# Tuning a minibinder against an ABM domain protein

The target is an ABM domain-containing protein from an Acidobacteriota bacterium. A helical, 94-residue minibinder starts out against one of its helices, the loop that follows, and a stretch near its N-terminus.

Target sequence: MVIIGRDARGASKQIQLPDLLAYTSCGARLGSSSVPPMHGEGNMYVRLCEFLVRAGSQEEFARIYGSDGDWAVLFRRSREFCGTELLRDVETPRRYVTIDRWVSQAAWDSFLKNFGEEYRTLDVACERLNEEEPPLGSFVTVDSGGR

Starting binder: SELAELFASLSREEQRELLEALRGNPAALRRLEEAVVERQNASRGGGPSPEERQKNFRLRKAARRMQDFAASGDESAIRFFAESAEEFIDIYNE

All structures and outcomes here are computed, so treat them as plausible forecasts that no experiment has checked. Each step alters the parent sequence, meaning the best binder so far.

## Isoleucine in place of Leu3

In the binder's first helix, Leu3 rests on target Pro18 and Leu20. Does its shape matter?

The modelled interaction holds steady, and the parent sequence stays. Isoleucine keeps Pro18 and trades Leu20 for Leu21, apparently an even exchange of hydrophobic contacts.

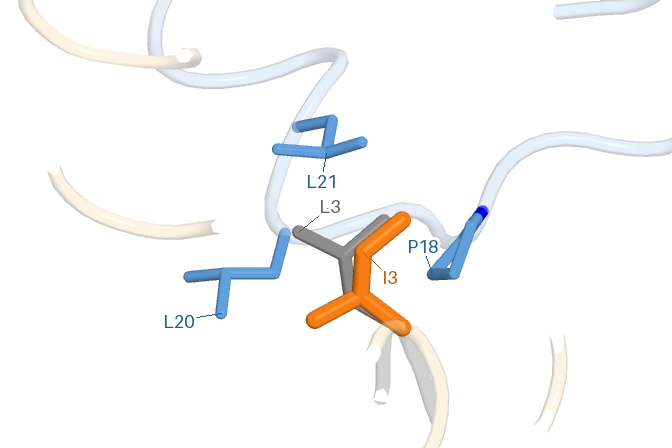
Isoleucine in place of Leu3 near target Pro18, Leu20 and Leu21, with the old side chain gray, the new orange and the target blue. Only one of the repeated predictions is pictured each time, with dashes for its possible hydrogen bonds; the text counts only contacts that most of the models share.

## Proline, glycine and tyrosine in place of Glu13, Glu17 and Lys61

Both glutamates, in helix 2, graze the target's N-terminus, while Lys61 in helix 4 forms salt bridges with target Asp123 and Glu133. What happens when all three change?

The variant is predicted to bind far worse, with no reliable placement, and is dropped. Tyrosine cannot make those salt bridges, and proline and glycine can destabilize helices; either could be responsible.

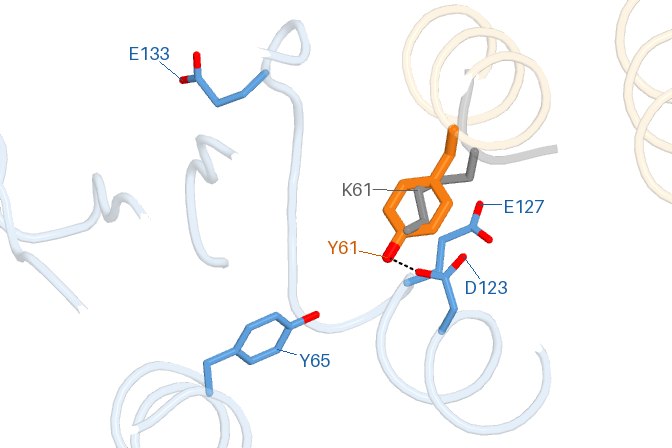
Tyrosine in place of Lys61, with target Tyr65, Asp123, Glu127 and Glu133.

## Tyrosine, leucine and tryptophan in place of Leu6, Glu17 and Leu22

Leu6 contacts target Leu17, while Glu17 and Leu22 only brush the target's N-terminal stretch. How do these substitutions fare there?

The modelled interface deteriorates sharply, so the parent sequence stands. No dependable arrangement emerges. The larger rings may crowd the binder's helices, but no contacts are available to confirm it.

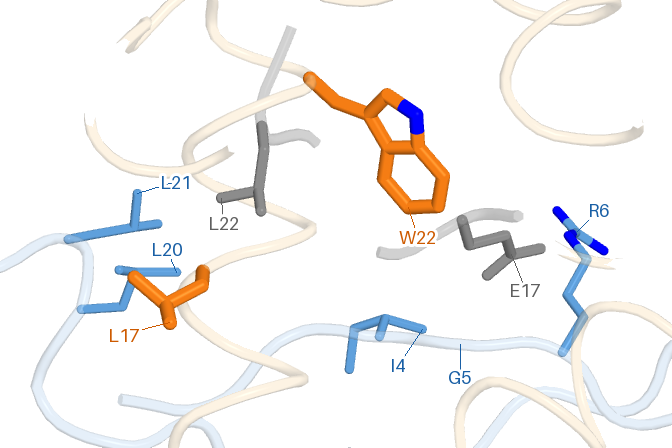
Tryptophan and leucine in place of Leu22 and Glu17, overlaid on the parent's pose, near target Ile4, Gly5, Arg6, Leu20 and Leu21.

## Leucine and asparagine in place of Asp68 and Ser76

Asp68 in helix 4 hydrogen-bonds to target Tyr119, and Ser76 in helix 5 has no lasting contact. What comes of exchanging them?

The modelled interaction gets stronger, making this the parent sequence. Leucine nestles against target Leu112 and Tyr119, while asparagine makes no lasting contact yet. That hydrophobic patch plausibly prefers leucine to a charge, though neither substitution is tested alone.

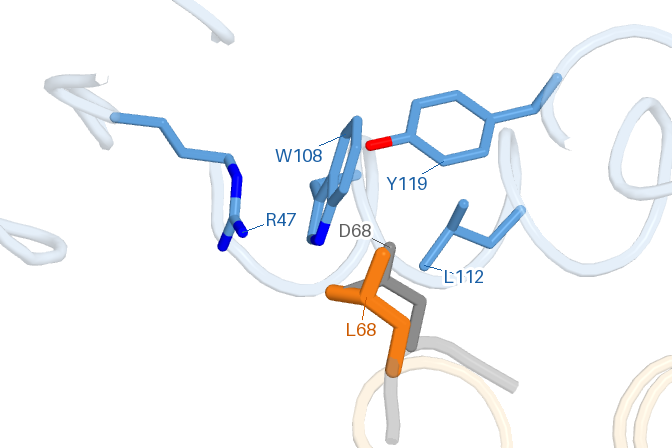
Leucine in place of Asp68, with target Arg47, Trp108, Leu112 and Tyr119.

## Lysine in place of Glu83

Glu83 in helix 5 forms a salt bridge with target Arg120. What does reversing its charge do?

The result is a better predicted binder and is carried forward. Lysine pairs with target Glu117 and still lies against Arg120, while binder Glu14 gains contact with target Lys13. The new salt bridge seems to outweigh having two positive charges close together.

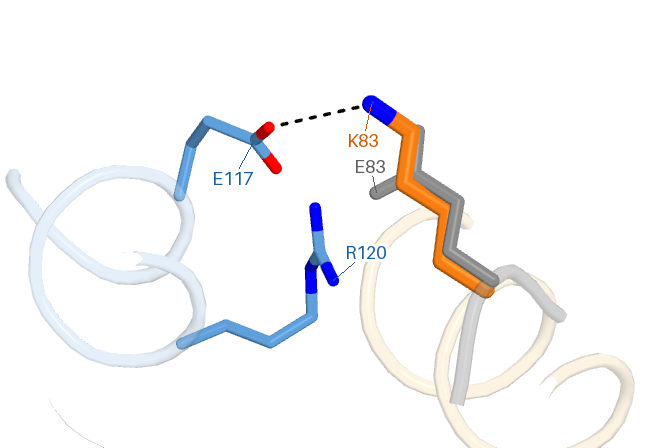
Lysine in place of Glu83, with target Glu117 and Arg120.

## Arginine, aspartate and glutamine in place of Leu6, Phe80 and Tyr92

Leu6 touches target Leu17 and Pro18, Phe80 in helix 5 covers target Gly116 and Glu117, and Tyr92 has no regular partner. What if all three become more polar?

The modelled interface improves, and all three join the parent sequence. The binder shifts, giving up contacts with the target's N-terminal stretch. Asp80 hydrogen-bonds to the backbone of target Glu117, binder Gln54 to that of Glu127, and binder Phe69 reaches Arg120. Arg6 and Gln92 have no regular partners. Better seating along the target helix may explain the gain, which cannot be assigned to one substitution.

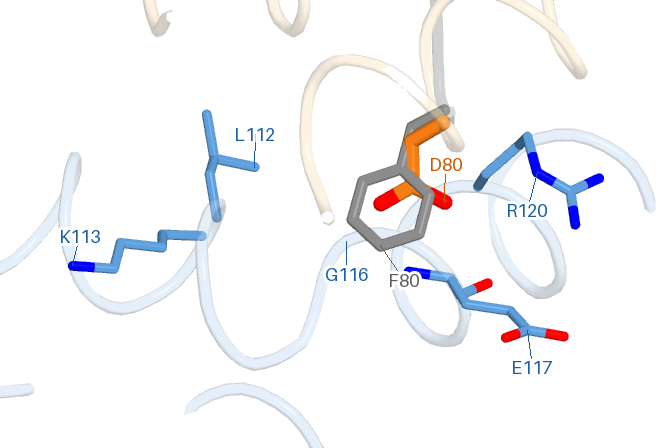
Aspartate in place of Phe80, with target Leu112, Lys113, Gly116, Glu117 and Arg120.

## Arginine in place of Lys61

Lys61 bridges target Asp123 and Glu133 and leans on Glu127. Are the two positive residues interchangeable here?

By the model, the variant is far less likely to bind, so lysine stays. Arginine retains both salt bridges, but the binder moves, and its Asn76 loses a hydrogen bond it has by now formed to the backbone of target Lys113. Perhaps the broader tip fits only by displacing the binder.

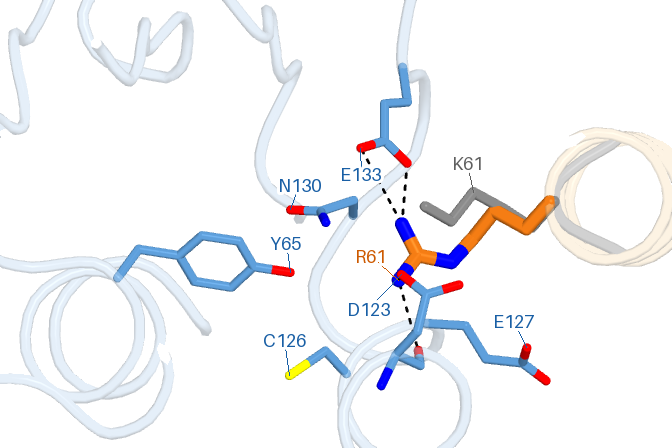
Arginine in place of Lys61, the parent overlaid on the new pose, with target Asp123, Glu127, Glu133 and neighbors.

## Phenylalanine and glutamine in place of Leu68 and Lys83

Leu68 sits on target Leu112 and Tyr119, and Lys83 pairs with target Glu117. How do a ring and a neutral amide compare?

The modelled interaction gets much weaker, and both are discarded. Phenylalanine touches only Tyr119, and glutamine only Arg120. The lost packing and the lost salt bridge could each contribute.

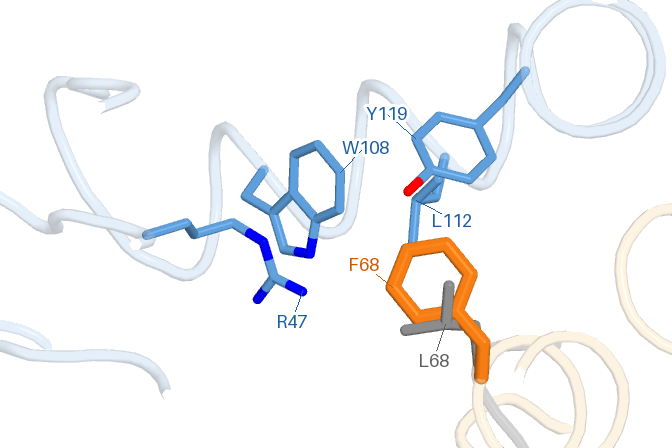
Phenylalanine in place of Leu68, with target Arg47, Trp108, Leu112 and Tyr119.

## Alanine, serine and tyrosine in place of Gln40, Pro48 and Gln92

These positions, in helix 3, a loop and helix 5, have no consistent target contact. Do they matter?

Predicted binding is about the same, leaving the parent sequence in place. The new residues also stay clear of the target. A salt bridge appears between binder Arg60 and target Glu132, without evident benefit.

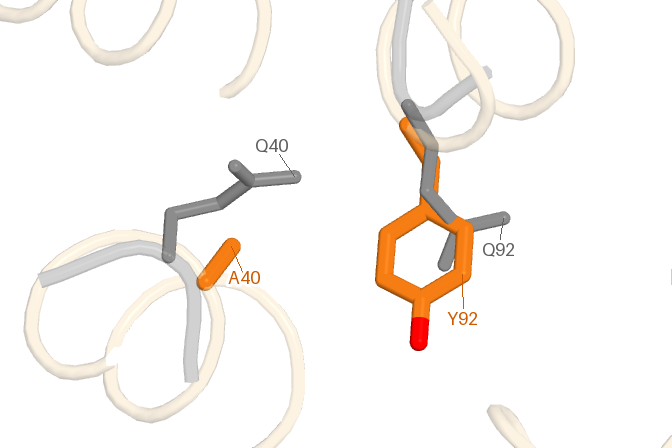
Alanine and tyrosine in place of Gln40 and Gln92, with no target residue close enough to draw.

## Glutamine and alanine in place of Glu14 and Glu20

Neither helix 2 glutamate now contacts the target consistently. Does their charge count?

The modelled interface is essentially unchanged, and the pair is not kept. Neither replacement engages the target, which probably explains why.

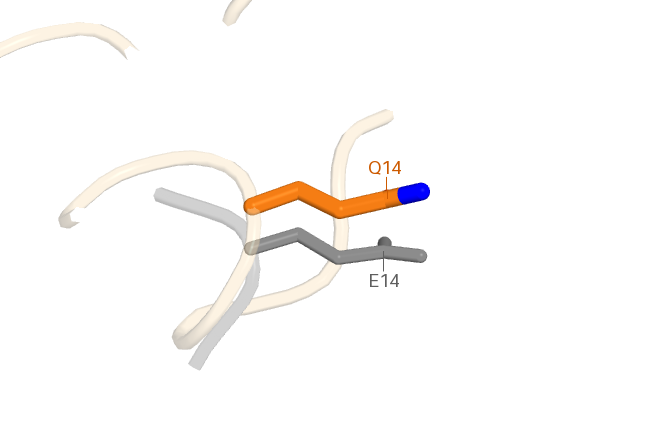
Glutamine in place of Glu14, with no target residue close enough to draw.

## Tyrosine, aspartate and glutamate in place of Phe57, Arg79 and Asp80

Phe57 in helix 4 lies across target Glu127 and the Asn130–Glu133 loop. Arg79 has no stable partner, and Asp80 bonds to the backbone of target Glu117. What does this trio do?

It is a comparable predicted binder, so the parent sequence remains. Tyrosine adds hydrogen bonds to target Asn130 and Glu133, and Asp79 stays unpaired. Glu80 pairs with target Arg120 but approaches the like-charged Glu117, and the backbone bonds from positions 76 and 80 disappear. Gains and losses may cancel.

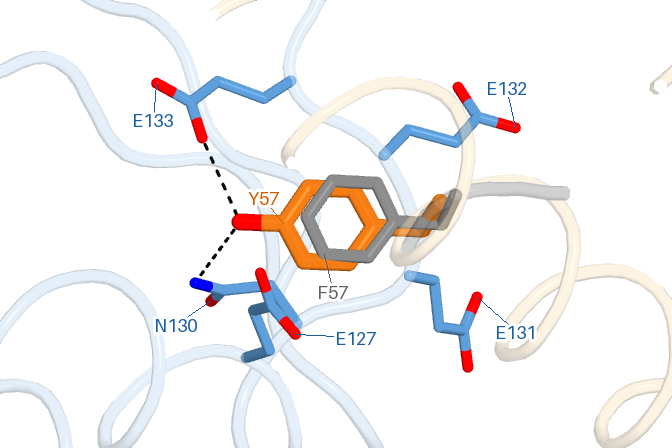
Tyrosine in place of Phe57, with target Glu127 and Asn130 through Glu133.

## Isoleucine and glutamine in place of Leu22 and Glu52

Leu22 in helix 2 and Glu52 in helix 4 lack persistent target contacts. Do conservative substitutions register?

The modelled interaction stays level, and neither is adopted. The binder shifts and isoleucine reaches target Leu20, seemingly too peripheral a contact to count. Glutamine finds no partner.

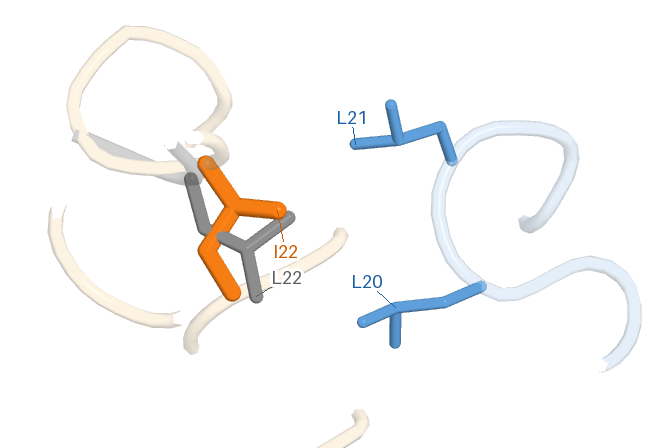
Isoleucine in place of Leu22, the parent overlaid on the new pose, with target Leu20 and Leu21.

## Glutamine, leucine and asparagine in place of Lys61, Arg65 and Asp74

In helix 4, Lys61 and Arg65 form salt bridges with target Asp123, Glu127 and Glu133 between them. Asp74, in a loop, touches target Lys113. What follows from neutralizing all three?

This much poorer predicted binder is set aside. It finds no trustworthy position, most likely because the target's acidic cluster loses two positive partners.

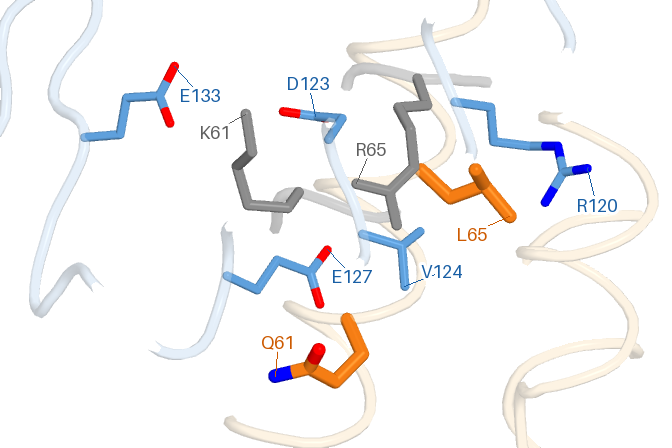
Glutamine and leucine in place of Lys61 and Arg65, overlaid on the parent's pose, with target Arg120, Asp123, Val124, Glu127 and Glu133.

## Asparagine in place of Arg58

Arg58 in helix 4 forms a salt bridge with target Glu127. How does a short, neutral residue do?

The variant is predicted to bind worse, and arginine is retained. Asparagine still touches Glu127 in a shifted pose, but without the charge pairing, the probable cause of the decline.

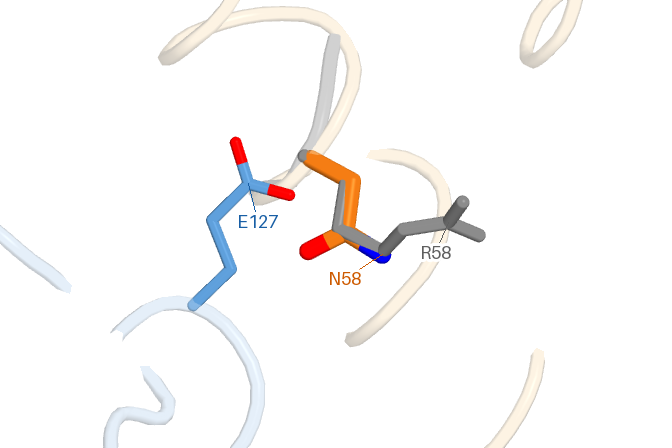
Asparagine in place of Arg58, the parent overlaid on the new pose, with target Glu127.

## Histidine and glutamate in place of Arg65 and Asp74

Arg65 bridges target Asp123 and Glu127, and Asp74 rests against target Lys113. What changes with these replacements?

The modelled interface deteriorates greatly, and the parent sequence stands. Histidine, shorter and mostly neutral, offers Asp123 a hydrogen bond in place of the salt bridges, while glutamate keeps the Lys113 contact. The binder shifts, and its Asn76 loses the backbone bond. Losing arginine is the likelier cause, though it is not isolated.

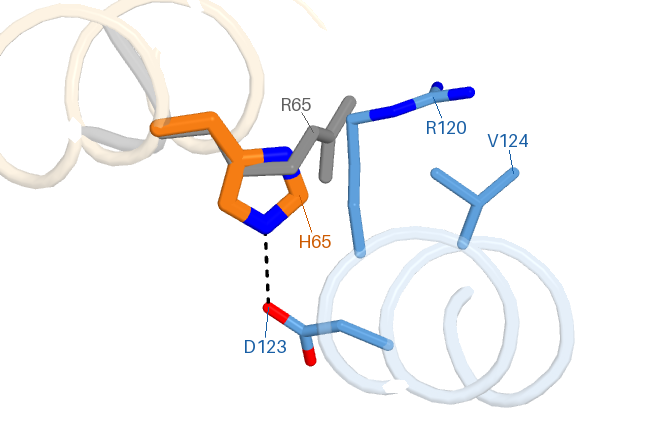
Histidine in place of Arg65, the parent overlaid on the new pose, with target Arg120, Asp123 and Val124.

## What this target wants

The best design carries Arg6, Leu68, Asn76, Asp80, Lys83 and Gln92. It is predicted to bind far better than the start, with a confidently modelled interface.

Final binder: SELAERFASLSREEQRELLEALRGNPAALRRLEEAVVERQNASRGGGPSPEERQKNFRLRKAARRMQLFAASGDENAIRDFAKSAEEFIDIQNE

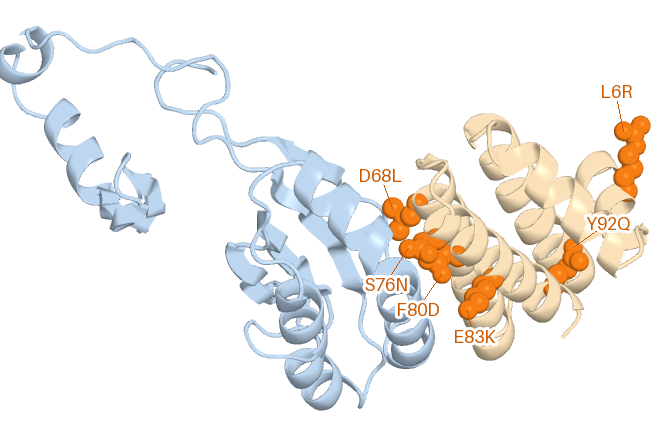
The final complex, with the target pale blue, the binder pale orange and the changed side chains as orange spheres.

The predictions favor an interface carried by helices 4 and 5, with target N-terminal contacts dispensable. Binder Arg58, Lys61 and Arg65 supply long, positive side chains to the acidic cluster of target Asp123, Glu127 and Glu133. Beside them, an aromatic ring at binder position 57 covers the target loop.

Further along, the model favors hydrophobic Leu68 and Phe69 against target Leu112, and Lys83 opposite target Glu117, while binder Glu87 pairs with target Arg120. Small polar Asn76 and Asp80 bond to the target backbone.

The predictions argue against removing the positive charges from helix 4, using even arginine at position 61, or combining a ring at 68 with a neutral residue at 83.